# Two helices on a cyclophilin-like surface

How does a small helical protein cover exposed aromatic rings while satisfying the charges and hydroxyl groups around them? That was the problem posed by this site on a cyclophilin-like domain-containing protein. Every structure and outcome here came from computer prediction, and none from a laboratory measurement.

The target sequence was: MSKKPILINRRALIAAGVATVLLPSLAKAQQGNEPAGQRRTDMKIRMTFGSQTMIATLYDNPSARDFYSMLPLDLTIEDFSSNEKIVHLPRKLTEEGSGPFENEQPYDLCYFKSWGNLALFCAPYEHTGLIRLGRFDEGYEALHIRGEFPVRIEPVR

The starting design, a 67-residue minibinder, was: MEKLAKEFIDSMFEGVKQFNKLIDELKKLPEDGEEKELIISHLEKPNERMKKHAYEIAEEIEKLLKQ

Backbone model:
Amino acid sequence: MSKKPILINRRALIAAGVATVLLPSLAKAQQGNEPAGQRRTDMKIRMTFGSQTMIATLYDNPSARDFYSMLPLDLTIEDFSSNEKIVHLPRKLTEEGSGPFENEQPYDLCYFKSWGNLALFCAPYEHTGLIRLGRFDEGYEALHIRGEFPVRIEPVR
Amino acid sequence: MEKLAKEFIDSMFEGVKQFNKLIDELKKLPEDGEEKELIISHLEKPNERMKKHAYEIAEEIEKLLKQ
């Protein structure tokens, strides 16, 4: 009768693993009919603050290319709200070809036109004036760490 | 006019940030329980609405300045 605790732990681990794998796959499936300017590229960036490292892949759009062309950058990452961190850019990006987008997902890497900042979401969001530059592939749990930090943003080769 | 519009947008977004910082301070208080969670959720919802309106207002101001 003492064998049940081990089975419960193994089942919990399997369920957690399956949920984790399915969530990323479901998000990608929801973006299956990608509009122009939301196709992934080989432009990868690394954002480092404190002991944290995040990796994002940028989309094929003029604003994302403009952002990438400015790298590397040493800036400040800070909290804006419970689901959003921001990084102010040293200049505004091009808005060429931008427009509304759908399928907002946690861990999207966006740019807000009116204030000239990156907007990094770690939960569901819906806001006007955004351009989606890409999304985080790795390390995005760091977005839940509260505080204001120096951040380095650089290309990954 | 552009300077005044930028100052307004900056002040509005700084207000959203400061409200969120106050919520973060409340979360750090040692009390635990359903009452604390309820109070925090009642502050987080208006803060998110403030943020949503700030995004909309800033974009509208920028559109008017580009005319």
């Amino acid at each position: 009768m003492s064998k049940k605790p081990i089975l419960i732990n193994r089942r919990a681990l399997i369920a957690a693993g399956v949920a984790t794998v399915l969530l990323p796959s479901l998000a990608k499936a929801q973006q299956g009919n990608e509009p122009a300017g939301q196709r992934r590229t080989d432009m990868k960036i690394r954002m480092t603050f404190g002991s944290q490292t995040m990796i994002a892949t940028l989309y094929d759009n003029p604003s994302a290319r403009d952002f990438y062309s400015m790298l590397p950058l040493d800036l400040t990452i800070e909290d804006f709200s419970s689901n959003e961190k921001i990084v102010h850019l040293p200049r505004k990006l091009t808005e060429e070809g931008s427009g509304p987008f759908e399928n907002e997902q946690p861990y999207d890497l966006c740019y807000f036109k009116s204030w000239g900042n990156l907007a990094l979401f770690c939960a569901p969001y819906e806001h006007t004036g955004l351009i989606r530059l890409g999304r985080f592939d790795e390390g995005y749990e760091a977005l839940h760490i509260r505080g204001e930090f120096p951040v380095r943003i650089e290309p990954v080769r | 006019m552009e300077k005044l519009a930028k100052e307004f947008i900056d002040s509005m977004f700084e207000g959203v940030k400061q409200f969120n910082k106050l919520i973060d301070e409340l979360k750090k208080l040692p009390e635990d329980g359903e009452e604390k969670e309820l109070i925090i959720s009642h502050l987080e919802k208006p803060n998110e609405r403030m943020k949503k309106h700030a995004y909309e207002i800033a974009e509208e101001i920028e559109k008017l300045l580009k005319q």

The binder's helix 1 lay across the target's Phe80, Phe112 and Trp115, while helix 2 reached the loops bearing Lys113 and His127. Each mutant was compared with the baseline, meaning the best design so far, initially the starting sequence.

## The Lys113 loop and the aromatic patch

With E59Y, predicted affinity fell. The binder's Glu59, on helix 2, had formed a salt bridge with the target's Lys113 and rested against Thr128 and Gly129. A neutral tyrosine could not supply that charge, a plausible cost, although the mutant could not be placed reliably enough to check.

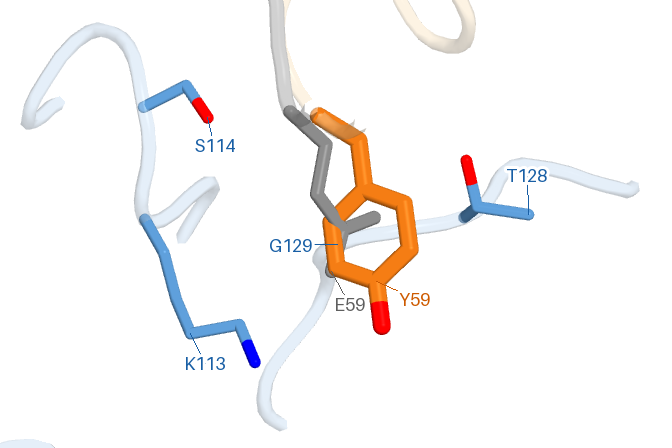
E59Y is shown with the old side chain in gray, the new one in orange, and the target's Lys113, Ser114, Thr128 and Gly129 in blue. In every panel, a dashed line is a polar contact in that particular model; only those that persist from model to model count as bonds in the text.

I9S ranked lower than the baseline. On helix 1, Ile9 had leaned against the target's Trp115, which serine only grazed. A small polar group was probably a poor cover for the broad indole ring, despite new hydrogen bonds from the binder's Glu48 to the target's Ser82.

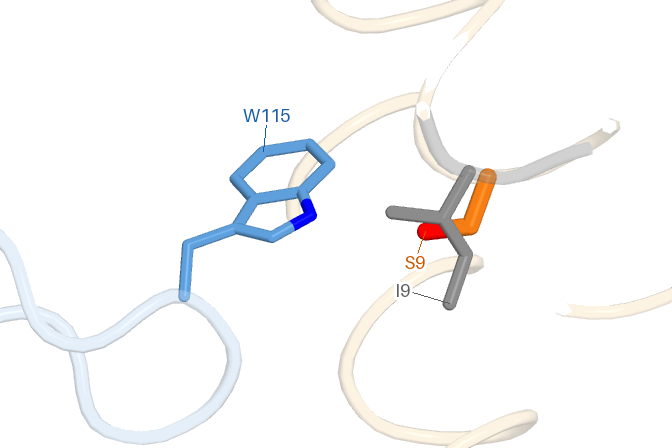
I9S is shown beside the target's Trp115.

K17F brought a steep fall in predicted affinity. Lys17 had done two jobs on helix 1, lying along the target's Glu78 and Phe80 and pairing its charged tip with Glu78. Phenylalanine offered nonpolar surface but no charge. That may explain the fall, though the new binding mode was uncertain.

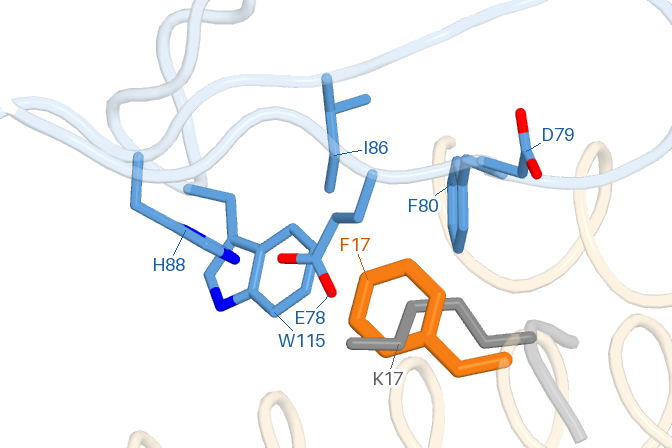
K17F is shown with the target's Glu78, Asp79 and Phe80.

E59Q was inferior by the score. Glutamine, nearly the same shape as glutamate, kept the contacts with the target's Thr128 and Gly129 but lost the salt bridge to Lys113. This pointed to the charge itself as the useful feature.

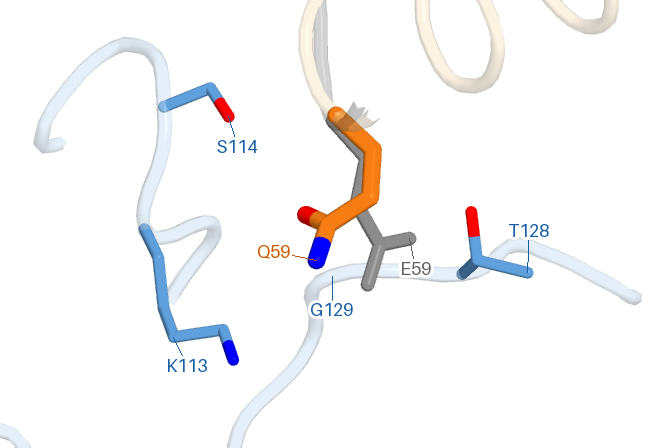
E59Q is shown with the target's Lys113, Thr128 and Gly129.

Y55S ranked about level with the baseline, which was retained. Tyr55, on helix 2, had hydrogen-bonded to the target's Glu84 and packed against Phe112, His127 and Leu130. Serine merely brushed Phe112 and Ser114. The binder also shifted, gaining a hydrogen bond from its Asn20 to the target's Phe80 backbone and losing the salt bridge from its Asp24 to Arg146. The tie therefore compared two different arrangements and said little about tyrosine's worth in the original one.

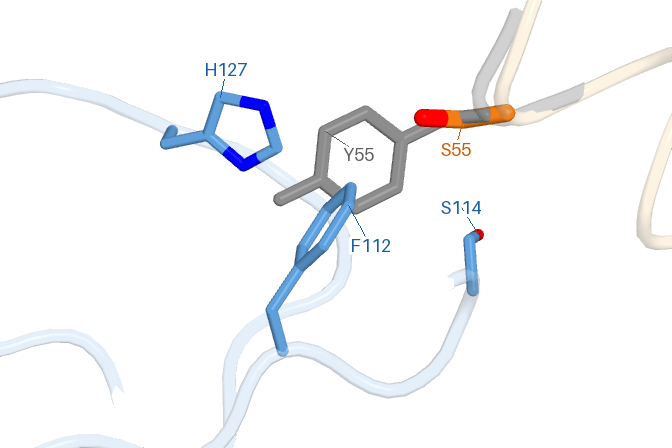
Y55S is shown with the target's Phe112, Ser114 and His127.

Predicted affinity dropped with F13Y. The binder's Phe13, on helix 1, had sat among the target's Phe80, Phe112 and Trp115. The added hydroxyl may have lacked room or a hydrogen-bonding partner there, but the model gave no dependable placement.

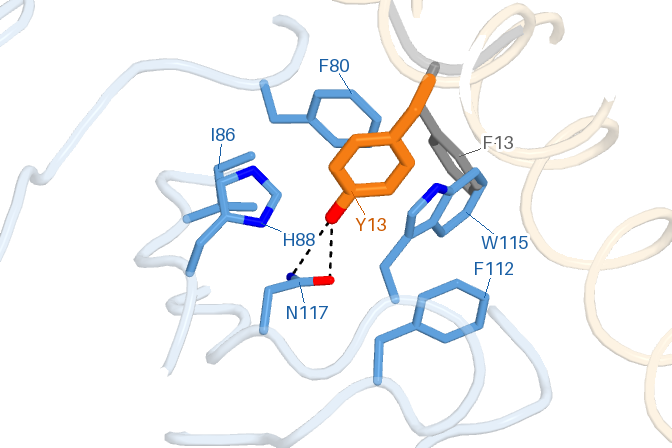
F13Y is shown with the target's Phe80, Phe112 and Trp115.

## His127 and the edge around Ser81

The charge reversal K52E ranked lower. Lys52, on helix 2, had rested against the target's His127, and the shorter glutamate hardly reached it. The binder's neighboring Lys51 also lost its hydrogen bond to the target's Ser81, gaining one to the Phe80 backbone. Whether length or charge mattered more remained open.

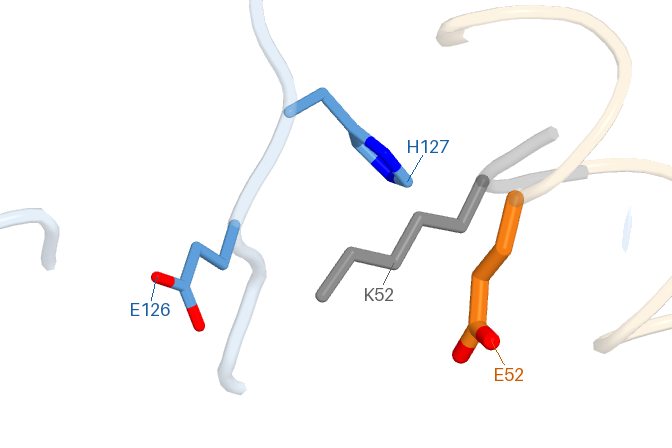
K52E is shown with the target's Glu126 and His127.

E48L left predicted affinity essentially unchanged and was not kept. Glu48, on helix 2, had only skimmed the target's Ser81, Asn83 and His127. Leucine packed against Ser81 and Asn83, but the binder's Asn20 lost contact with Phe80 and its Tyr55 with Leu130. Gains and losses may have cancelled.

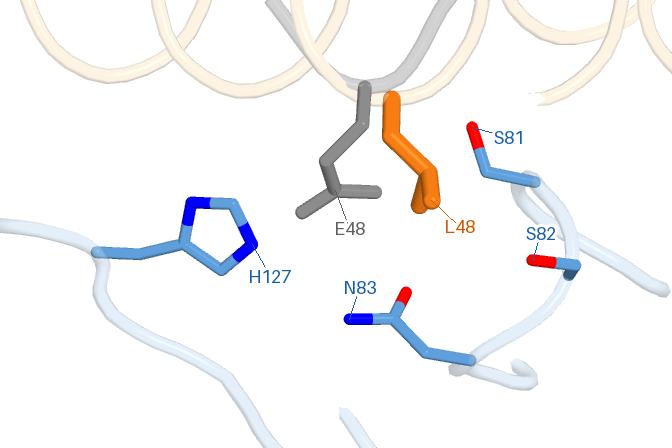
E48L is shown with the target's Ser81, Asn83 and His127.

D24N proved inferior by the score. Asp24, on helix 1, had bridged to the target's Arg146 while sitting close to the like-charged Asp79. Neutral asparagine would remove both repulsion and attraction, so the result suggested that the salt bridge was worth more. The mutant's position was too uncertain to confirm this.

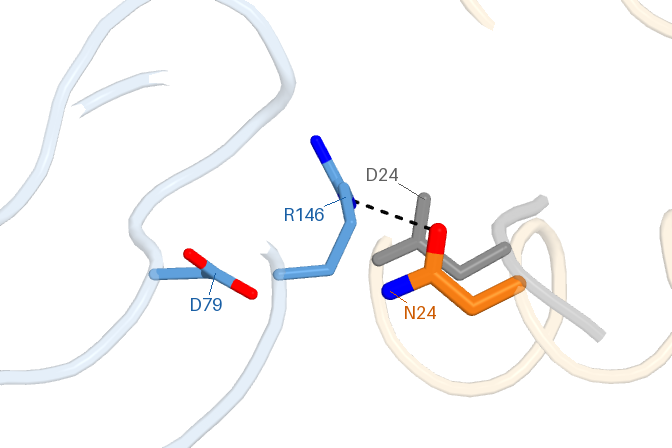
D24N is shown with the target's Asp79 and Arg146.

For N20L, predicted affinity fell. Asn20, on helix 1, had touched the target's Phe80 and Ser81 and hydrogen-bonded to Arg146. Leucine kept the packing and extended it to Asp79, but its side chain could not hydrogen-bond. At this polar edge, extra nonpolar contact was apparently a poor exchange.

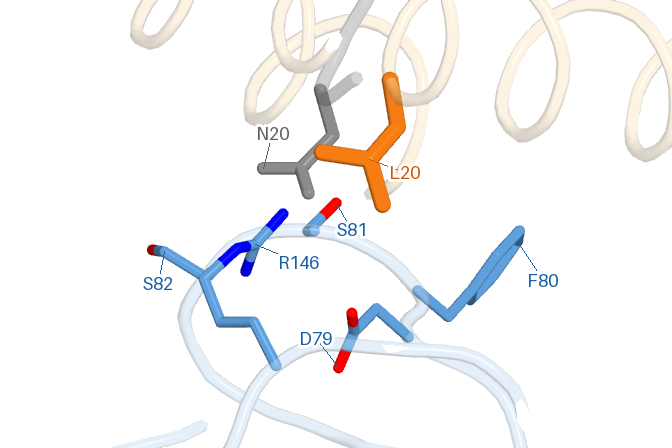
N20L is shown with the target's Asp79, Phe80, Ser81 and Arg146.

## Along helix 2

E59A ranked below the baseline. Alanine gave up both the salt bridge to the target's Lys113 and the packing on Thr128 and Gly129, leaving only glancing contact with Ser114 and Thr128. Large, similar-sized and small replacements had now all fared worse, and all lacked the negative charge.

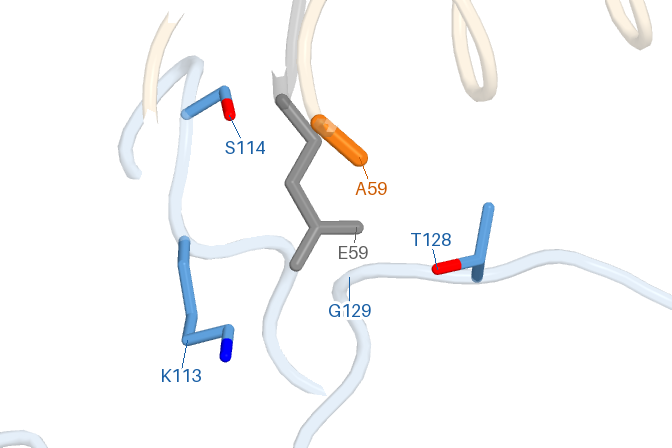
E59A is shown with the target's Lys113, Ser114 and Thr128.

A58N lowered predicted affinity. The binder's Ala58 had lain against the target's Phe112, with its backbone hydrogen-bonded to Ser114. So close an approach probably left little room for a larger, polar side chain, although no trustworthy arrangement emerged for the mutant.

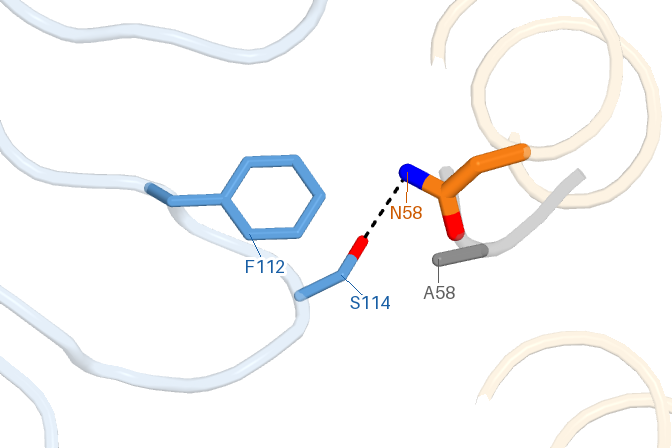
A58N is shown with the target's Phe112 and Ser114.

By the score, E48T was inferior. Threonine, like the original glutamate, made only faint contact with the target, here at Ser81 and Ser82, and the small changes elsewhere gave no clear explanation. Its branching next to the backbone suits helices less well than glutamate or leucine, which may have contributed.

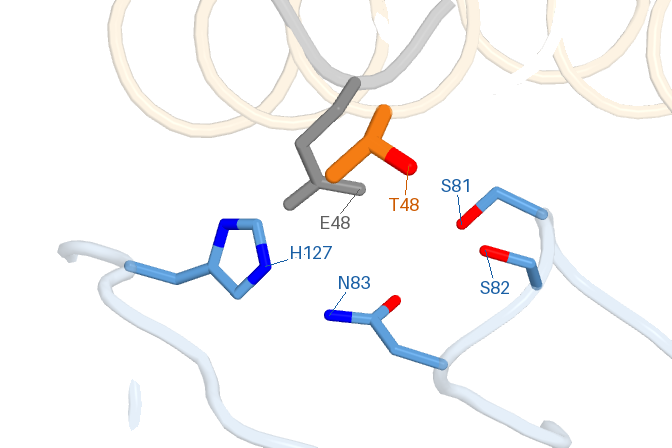
E48T is shown with the target's Ser81, Ser82 and Asn83.

## The aromatic patch and its neighboring loops

With F13M, predicted affinity rose sharply, and this mutant became the baseline. The binder's Met13 touched the same target residues as phenylalanine had: Phe80, Phe112 and Trp115. The partners alone therefore did not explain the gain. A flexible, nonpolar chain may have fitted between the three rings more comfortably than a rigid ring did.

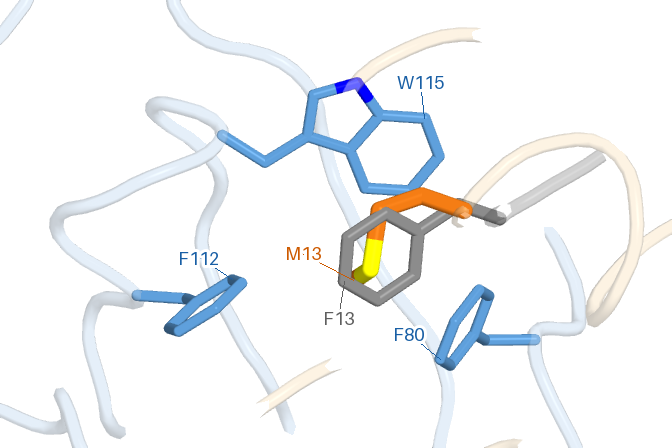
F13M is shown with the target's Phe80, Phe112 and Trp115.

E59Y, now made alongside Met13, ranked lower. In this baseline, the binder's Glu59 hydrogen-bonded to the target's Ser114 as well as pairing with Lys113. Tyrosine kept the packing on Thr128 and Gly129 but lost those polar links, again suggesting that bulk could not replace the carboxylate.

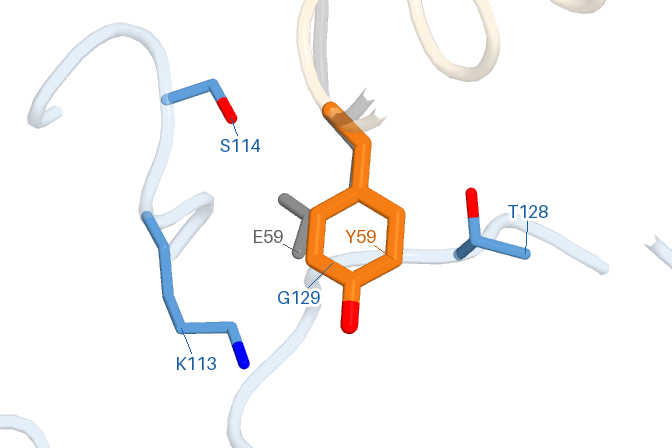
E59Y in the Met13 design is shown with the target's Lys113, Ser114, Thr128 and Gly129.

E56D made no appreciable difference to the ranking, so Glu56 stayed. Both acids touched the target's Thr128 from helix 2. With charge and contact preserved, the loss of one methylene group seemed to matter little.

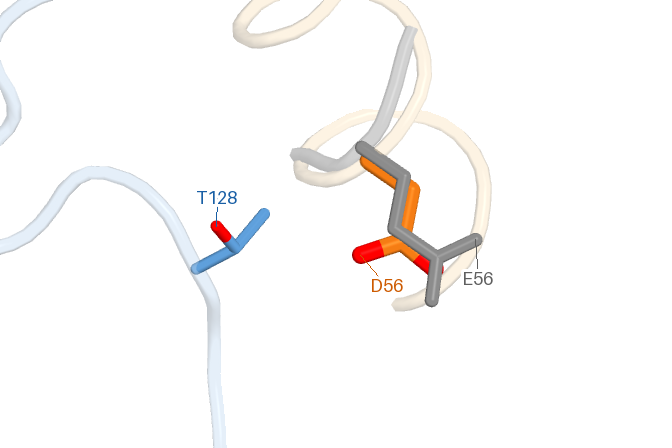
E56D is shown beside the target's Thr128.

N20I was inferior to the baseline by the score. The binder's Asn20 now hydrogen-bonded to the backbone of the target's Ser82. Isoleucine retained contact with Phe80 and Ser81 but lost that bond, and, as with leucine, the binder's Lys51 let go of its bond to Ser81. Both results argued for a polar side chain.

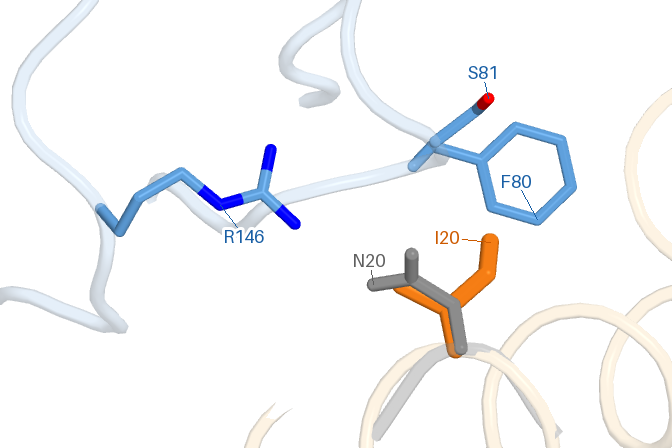
N20I is shown with the target's Phe80, Ser81 and Arg146.

Predicted affinity plunged with M13N. A short polar amide replaced the binder's methionine, which had nestled among the target's Phe80, Phe112 and Trp115, and the complex could no longer be modelled with confidence. Together with the tyrosine result, this suggested that the patch disfavored polar groups at this position.

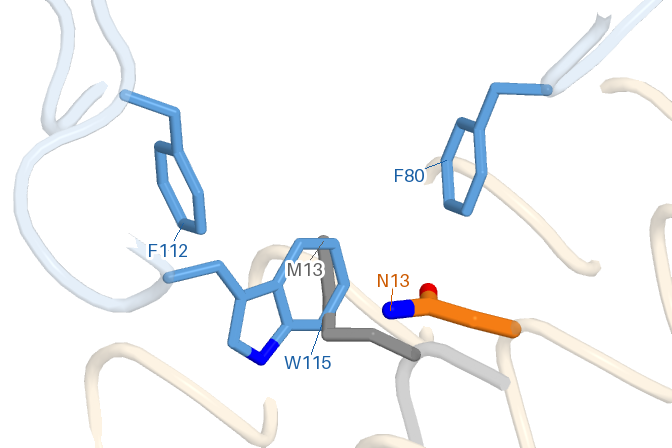
M13N is shown with the target's Phe80, Phe112 and Trp115.

E62D ranked higher and became the baseline. On helix 2, aspartate preserved glutamate's salt bridge to the target's Lys92 and its contact with Ser114, while also sitting near the like-charged Glu95. The shorter chain may have formed its bridge with less loss of flexibility, but the contacts did not account for the gain.

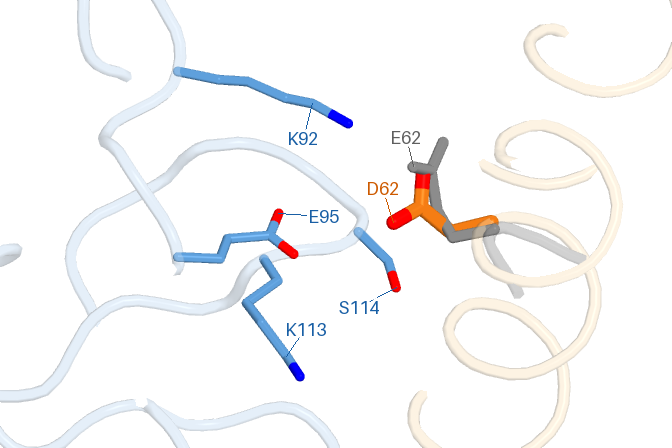
E62D is shown with the target's Lys92, Glu95 and Ser114.

## The whole interface

The best design carried F13M and E62D. It had a confidently predicted interface and ranked far above the start.

Its sequence was: MEKLAKEFIDSMMEGVKQFNKLIDELKKLPEDGEEKELIISHLEKPNERMKKHAYEIAEEIDKLLKQ

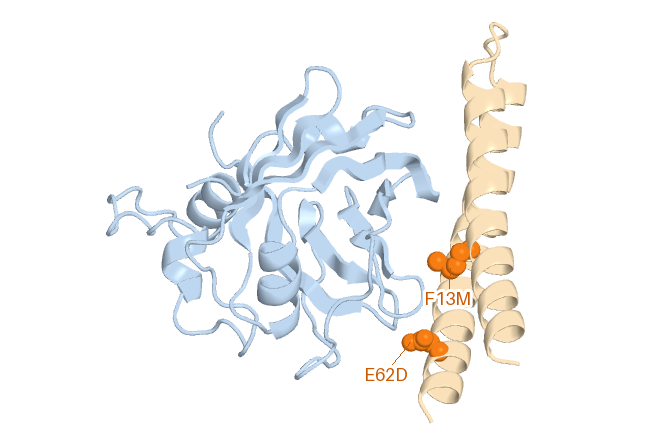
The final complex is shown with the target in pale blue, the binder in pale orange, and the side chains that differ from the start as orange spheres.

At the center, the predictions favored nonpolar binder residues: a flexible methionine at 13 among the target's Phe80, Phe112 and Trp115, isoleucine at 9 against Trp115, and a small alanine at 58 against Phe112.

Around that center, they favored matched charges, with the binder's Lys17 facing Glu78, Asp24 facing Arg146, Glu59 facing Lys113, and the shorter acid at 62 facing Lys92. Position 20 preferred a hydrogen-bonding asparagine, and 52 preferred lysine to glutamate. The binder's Asp10, Lys51 and Lys66 also made polar links, to Trp115, Glu84 and Glu95 respectively, but were never varied. Positions 48, 55 and 56 each tolerated a substitution, though at 55 the binder shifted.

The changes to avoid, by these predictions, were polar replacements at 9, 13 or 58, threonine at 48, and any trade of the tested salt bridges or the hydrogen bond at 20 for a side chain that could only pack.